The starting design is a 66-residue minibinder that sits against a helical face of the TnpV protein from Actinomycetes. All structures and binding effects described here are computed, not measured.

Target: MNRYGEQAMTHWKEHKPQAFGELENPEEFFTALGEEISTEIETRARELAGQEPDGEGYLQRLQRLNTSRLTAEGEVLRERVLLDVEPDQE

Starting binder: SPPTPDEQRMIRQAQSIVRQMLAQGMSADEALEMMEAAGAGVPDTLRNRLEREIEAAVEAEMYAAQ

In silico complex, binder last:
């Protein structure tokens, strides 16, 4: 299980204990979710990084890639982990 | 041979960025991958020095976490 799966599992145990208790195989569920999150973060980070600016040096590029990954990570984790499962709105 | 003062400053700045990456929960492998992605187009000698220093910083963070 990667760090995103562990983080999601901890979040569910603390904030969604009923949904956590309904899982048949929590370790399998969060292992798969963590891998999905990791892939989505990589894809989104590449999209956010965009094209290389003219005259960008090594440190500037490292900072841009790091910022893009941190932004993608926050967006994906919010979407996949921190938002509640949408309740049925009738 | 030891790095010049300007090279040493660049290495320290790169180490600071890598430490921020690790503090945010990035794994050592992910940090090395990002460093490699950022290193495209930099002179090999400078890139090799930065990579070696960054690898040492990542290893130090891994041992500190144990």
């Amino acid at each position: 299980m990667n760090r995103y799966g562990e983080q999601a599992m901890t979040h569910w145990k603390e904030h969604k204990p009923q949904a956590f208790g309904e899982l048949e195989n929590p370790e399998e569920f969060f292992t798969a979710l963590g891998e999905e999150i990791s892939t989505e973060i990589e894809t989104r980070a590449r999209e956010l990084a965009g094209q290389e600016p003219d005259g960008e040096g090594y440190l500037q590029r490292l900072q841009r890639l790091n910022t893009s990954r941190l932004t993608a990570e926050g967006e994906v984790l919010r979407e996949r982990v921190l938002l509640d499962v949408e309740p049925d709105q009738e | 041979s030891p790095p010049t003062p300007d090279e040493q400053r660049m290495i320290r700045q790169a180490q600071s960025i890598v430490r921020q990456m690790l503090a945010q929960g990035m794994s050592a492998d992910e940090a090395l991958e990002m460093m490699e992605a950022a290193g495209a187009g930099v002179p090999d000698t400078l890139r090799n020095r930065l990579e070696r220093e960054i690898e040492a910083a990542v290893e130090a963070e891994m041992y500190a976490a144990q």

Binder helix 1 lies along the target's Leu59, Leu62, Gln63, Asn66 and Leu70. On helix 2, Met34 and Ala38 cover a patch around target Leu62, while Glu30 pairs with target Arg3 and Arg69. The binder's Val42, in a loop, and Leu50, on helix 3, rest against target Tyr58.

## Round 1: Ala14Trp/Ser27Trp/Ala38Trp

Binder Ala14, on helix 1, grazes target Tyr58, Leu59 and Leu62, and loop residue Ser27 grazes Arg3. Binder Ala38 nestles against Tyr58, Arg61 and Leu62. Probably, the tryptophans leave the binder holding the target far less tightly. No reliable pose emerges; crowding is plausible, but no single replacement can be blamed.

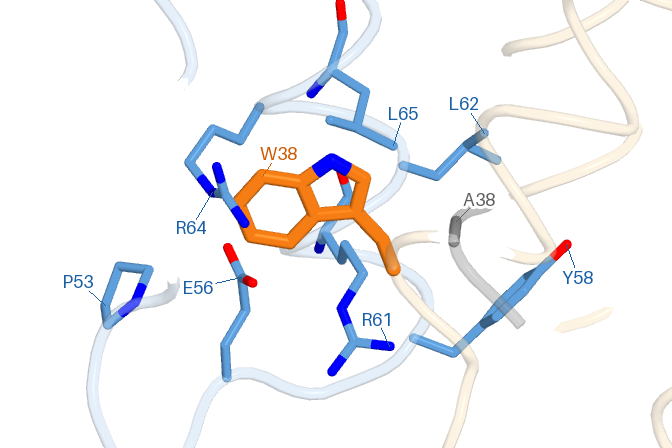
Ala38Trp laid onto the baseline pose near target Tyr58, Arg61 and Leu62, with the old side chain gray, the new orange and target residues blue. Each close-up shows one of several predicted models, with close polar atoms joined by dashes; a bond that most other predictions lack is treated as absent in the text.

## Round 2: Ala38Val

Besides packing, binder Ala38 makes a backbone hydrogen bond with target Arg61. The valine variant is predicted to engage less strongly than the baseline. Valine keeps the same neighbours and binder Met35 gains contact with Leu62, but the hydrogen bond disappears, perhaps because the branched side chain holds the backbone away.

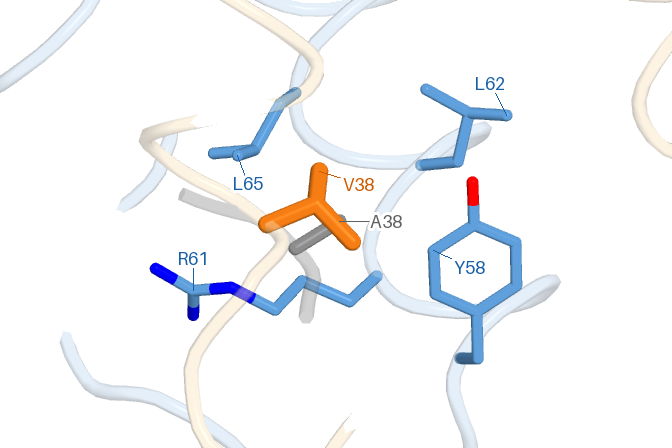
Ala38Val among target Tyr58, Arg61, Leu62 and Leu65.

## Round 3: Glu30Arg/Met34Trp

Binder Glu30 forms salt bridges with target Arg3 and Arg69; binder Met34 lies across Leu62, Leu65, Asn66 and Arg69. With both replaced, binding is expected to fall sharply. The variant cannot be placed reliably, and either charge repulsion or tryptophan's bulk could be responsible.

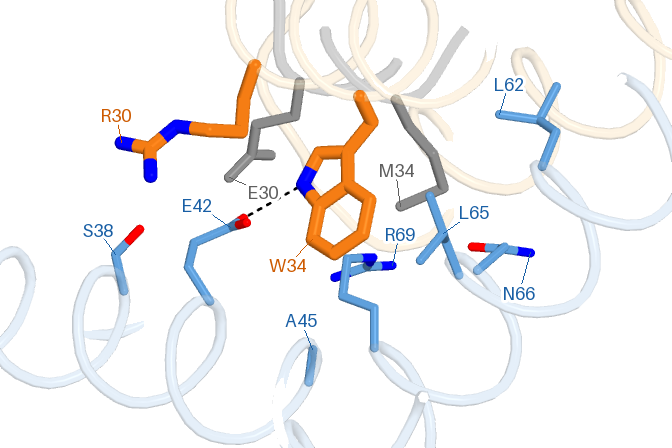
Glu30Arg/Met34Trp near target Leu62, Leu65, Asn66 and Arg69.

## Round 4: Gln24Asn

Gln24, at the end of binder helix 1, touches target Leu70. Shortening it to asparagine probably tightens binding, and this variant becomes the baseline. Asn24 still touches Leu70, so the contacts do not explain the gain.

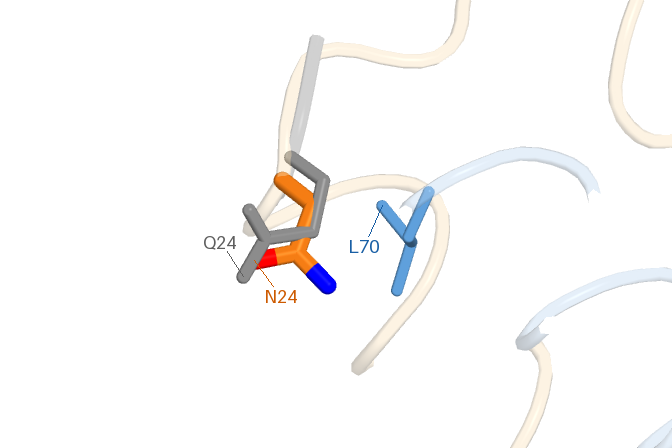
Gln24Asn beside target Leu70.

## Round 5: Met10Tyr/Met34Ser

Binder Met10, on helix 1, meets target Leu59, while Met34 covers the patch around target Leu62. This variant is predicted to engage far less strongly than the baseline. Its pose is uncertain. Small, polar serine may leave the leucines uncovered, though the tyrosine could also contribute.

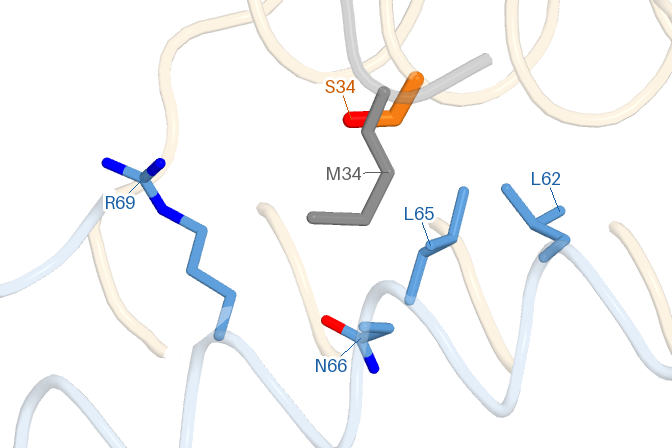
Met34Ser facing target Leu62, Leu65, Asn66 and Arg69.

## Round 6: Met26Ile/Ala38Leu/Leu50Phe

In this baseline, binder loop residue Met26 only brushes target Arg3, Asn66 and Arg69, Leu50 brushes target Tyr58, and Ala38 remains closely packed. Binding is expected to drop steeply with these replacements. No dependable pose results; leucine may overfill position 38, consistent with round 2.

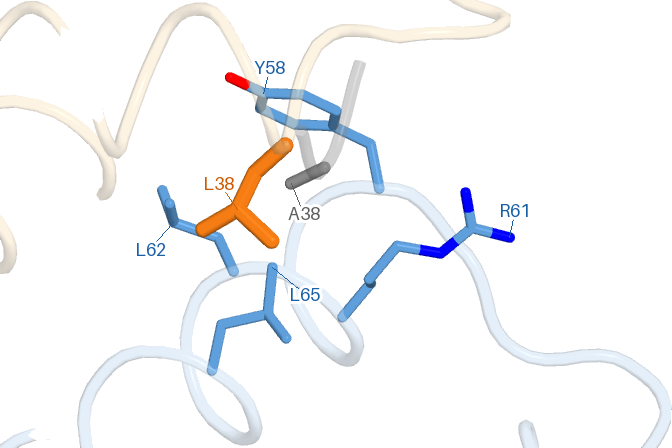
Ala38Leu laid onto the baseline pose near target Tyr58, Arg61 and Leu62.

## Round 7: Met34Phe

Binder Met34, spanning target Leu62, Leu65, Asn66 and Arg69, now changes alone. Phenylalanine probably leaves binding much weaker. No convincing complex forms, suggesting that hydrophobicity is not enough: a rigid ring may not fit where a flexible chain does.

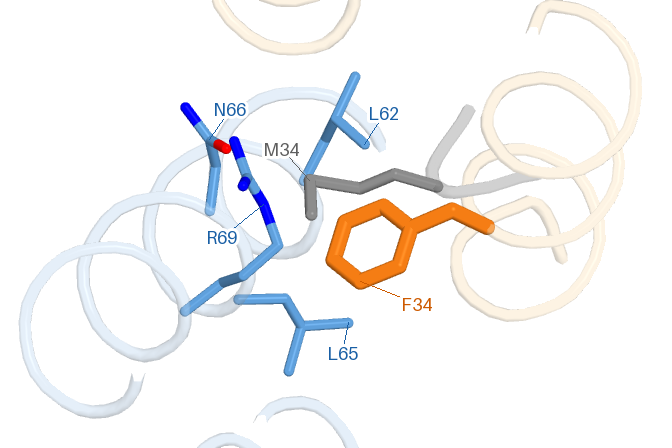
Met34Phe against target Leu62, Leu65, Asn66 and Arg69.

## Round 8: Gln13Leu/Glu30Ile

Binder Gln13, on helix 1, rests on target Leu59, and Glu30 pairs with the target's Arg3 and Arg69. The variant's computed binding is far weaker than the baseline's. Its placement is unresolved. Losing the acid is a likely cause, although that replacement is not isolated.

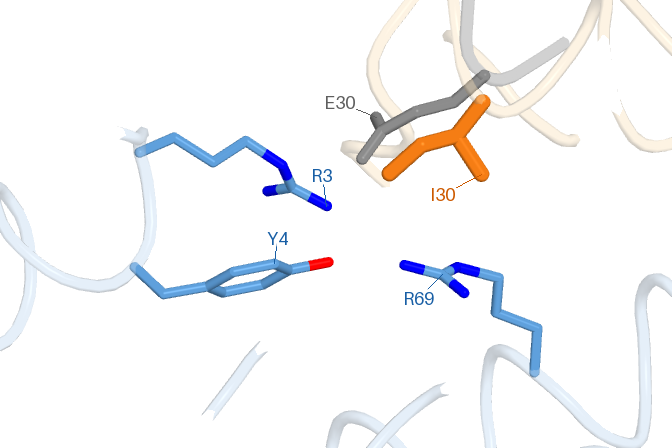
Glu30Ile near target Arg3, Tyr4 and Arg69.

## Round 9: Met21Asn/Ser27Thr

Binder Met21, on helix 1, leans on target Asn66, and Ser27 grazes target Arg3. Binding is expected to increase, and both replacements join the baseline. Asn21 hydrogen-bonds to Asn66 while Thr27 stays peripheral, so amide pairing may be what helps. Elsewhere, binder Met10 gains target Tyr58 and Met35 trades a backbone bond to Tyr58 for packing on Leu62. Binder Asn24 and Met34 lose Leu70 and Arg69, respectively.

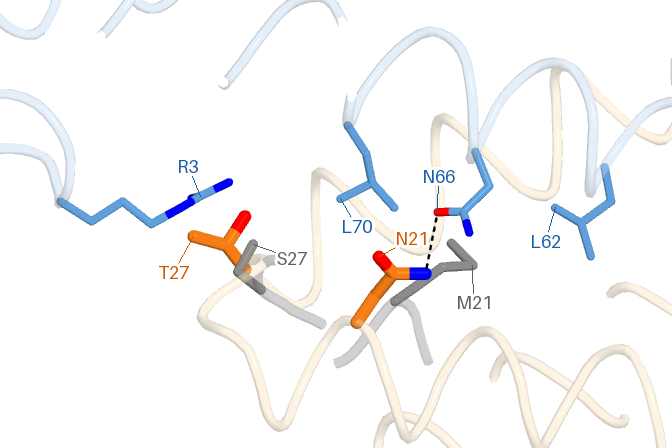
Met21Asn/Ser27Thr with target Arg3, Leu62, Asn66 and Leu70.

## Round 10: Glu33Asp/Met34Leu/Met35Leu

On binder helix 2, Glu33 has no lasting target contact, Met34 touches target Leu62, Leu65 and Asn66, and Met35 touches Leu62. Probably, these replacements loosen binding. Both leucines keep the methionines' partners, so the contacts leave the decline unexplained.

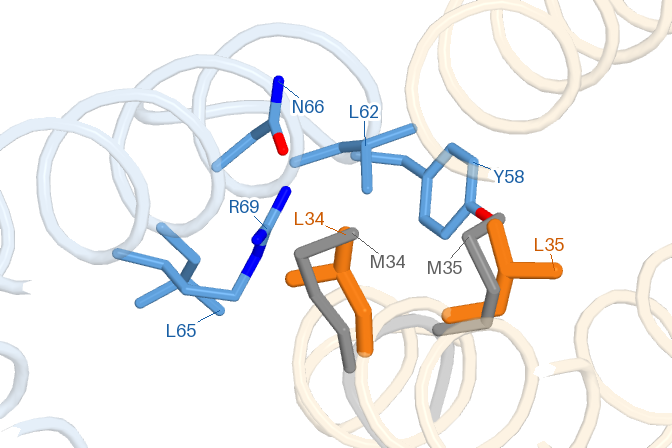
Met34Leu/Met35Leu near target Leu62, Leu65 and Asn66.

## Round 11: Gly25Trp/Ala37Asp

Binder Gly25, in a loop, and Ala37, on helix 2, make backbone hydrogen bonds to target Arg3 and Arg61, respectively. The variant is modelled as engaging far less strongly than the baseline. It has no trustworthy pose. The turn may need glycine's flexibility, or aspartate may destabilize the helix.

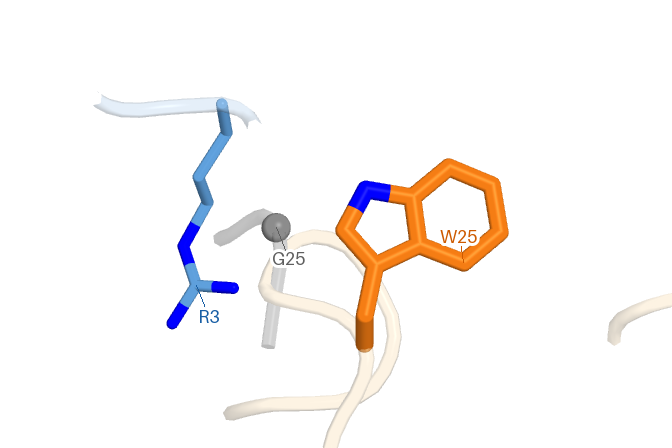
Gly25Trp laid onto the baseline pose beside target Arg3.

## Round 12: Met34Ile/Ala37Glu/Ala40Glu

Binder Met34 covers target Leu62, Leu65 and Asn66; Ala37 bonds to target Arg61, which loop residue Ala40 skims. Binding is expected to rise, making this the new baseline. Ile34 contacts target Asn66 and Arg69, Glu37 keeps the backbone bond and adds target Leu65, and Glu40 forms a salt bridge with Arg61. Binder Met26 loses Arg69. Charge pairing plausibly helps, but the effects cannot be separated.

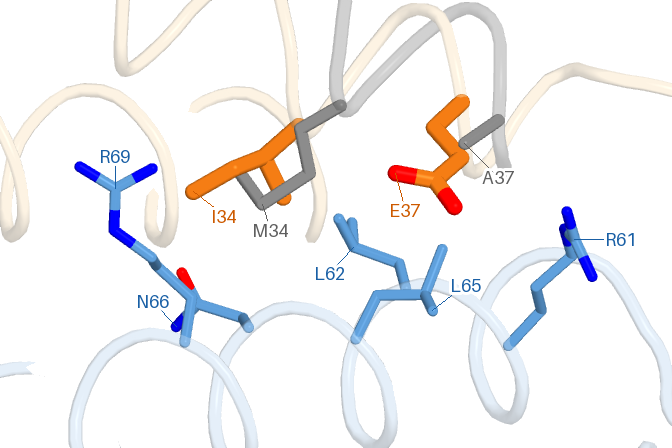
Met34Ile/Ala37Glu with target Arg61, Leu65, Asn66 and Arg69.

## Round 13: Ile34Leu

Binder Ile34 sits against target Asn66 and Arg69. Its isomer leucine probably leaves binding far weaker. Leu34 touches Leu62, Leu65 and Asn66 but misses Arg69; binder Ala14 loses target Tyr58 as Ala38 gains Arg61. With size unchanged, the position of the branch appears to matter.

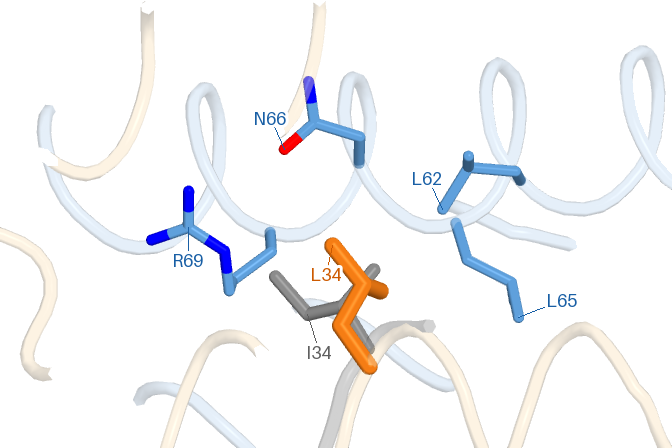
Ile34Leu among target Leu62, Leu65, Asn66 and Arg69.

## Round 14: Ser16Pro

Ser16, within binder helix 1, makes no persistent target contact. The proline variant is predicted to engage much less strongly than the baseline. Pro16 makes none either, but binder Met10, Ala14 and Met35 lose contacts while Ile34 and Ala38 gain some. Proline lacks a backbone amide hydrogen and likely distorts the helix.

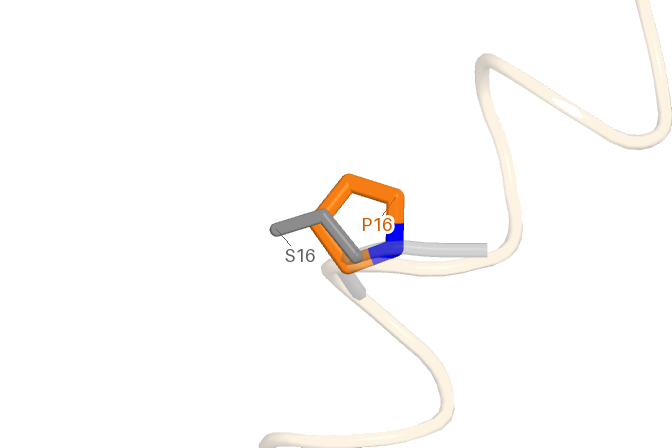
Ser16Pro, with no target residue near enough to draw.

## Round 15: Asn21Met

This replacement restores methionine where binder Asn21 hydrogen-bonds to target Asn66. Binding is expected to decrease greatly. Met21 rests on Leu62 and Asn66 without that bond, and binder Ala14, Ile34 and Met35 lose contacts, despite gains at target Arg61. This supports the amide pairing inferred in round 9.

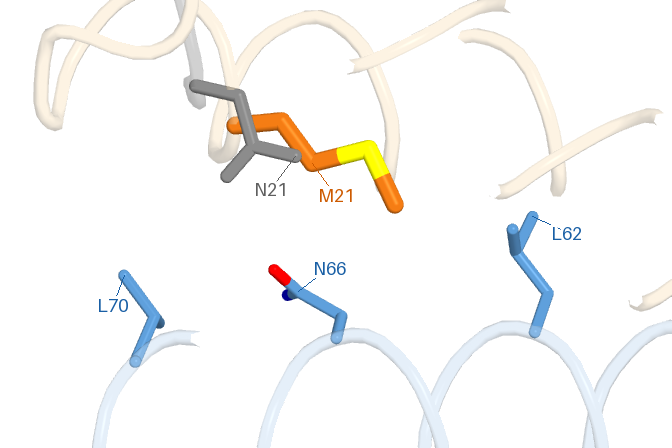
Asn21Met near target Leu62, Asn66 and Leu70.

## Round 16: Glu30Gly/Glu37Lys/Ile54Thr

Binder Glu30 bridges target Arg3 and Arg69, Glu37 meets target Arg61 and Leu65, and Ile54, on helix 3, skims target Tyr58. Together the replacements probably weaken binding severely. No clear pose emerges; removing acids and adding lysine likely suits this arginine-rich surface poorly.

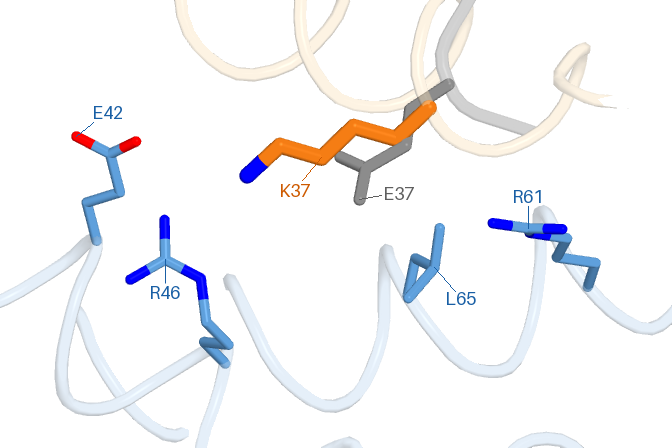
Glu37Lys near target Glu42, Arg46, Arg61 and Leu65.

## Round 17: Met26Leu

Binder Met26 lightly touches target Arg3 and Leu70. The leucine variant is predicted to engage far less strongly than the baseline. Leu26 brushes the same residues plus Glu73, and binder Ala38 gains target Arg61. These small shifts do not explain so large a loss.

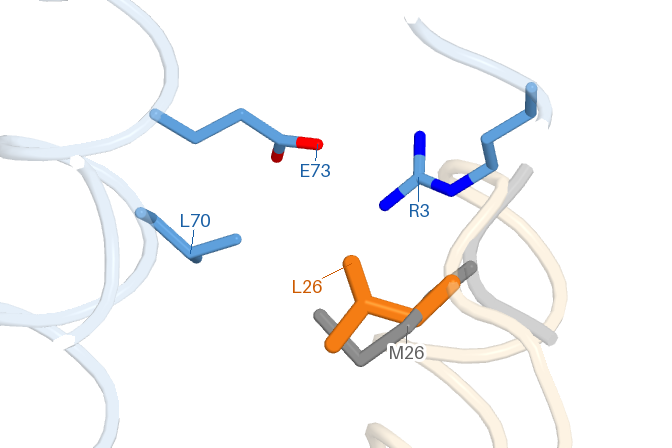
Met26Leu beside target Arg3, Leu70 and Glu73.

## What the target favors

The best design comes from round 12 and carries Met21Asn/Gln24Asn/Ser27Thr/Met34Ile/Ala37Glu/Ala40Glu. It is predicted to bind far better than the start.

Final binder: SPPTPDEQRMIRQAQSIVRQNLANGMTADEALEIMEEAGEGVPDTLRNRLEREIEAAVEAEMYAAQ

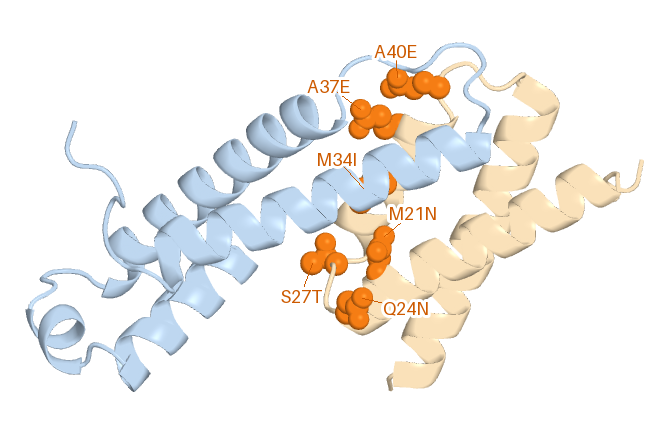
The final complex, with the target pale blue, the binder pale orange and changed side chains as orange spheres.

The predictions favor a binder that covers target Tyr58, Leu59 and Leu62 with mostly nonpolar side chains, here Met10, Gln13, Ala14, Ile17, Met35, Ala38, Val42 and Leu50. Shape matters as well: alanine does best among the residues tried at 38, and isoleucine far outperforms leucine at 34.

Around that patch, they favor matched polar partners: binder Asn21 for target Asn66, Glu30 for target Arg3 and Arg69, and Glu37 and Glu40 near target Arg61, although the acids are tested only in combinations. Binder Asn24 and Met26 are also preferred, for unclear reasons. The predictions argue against aromatic rings at 34, extra bulk at 38, proline within helix 1 and, less certainly, positive charge facing the target's arginines.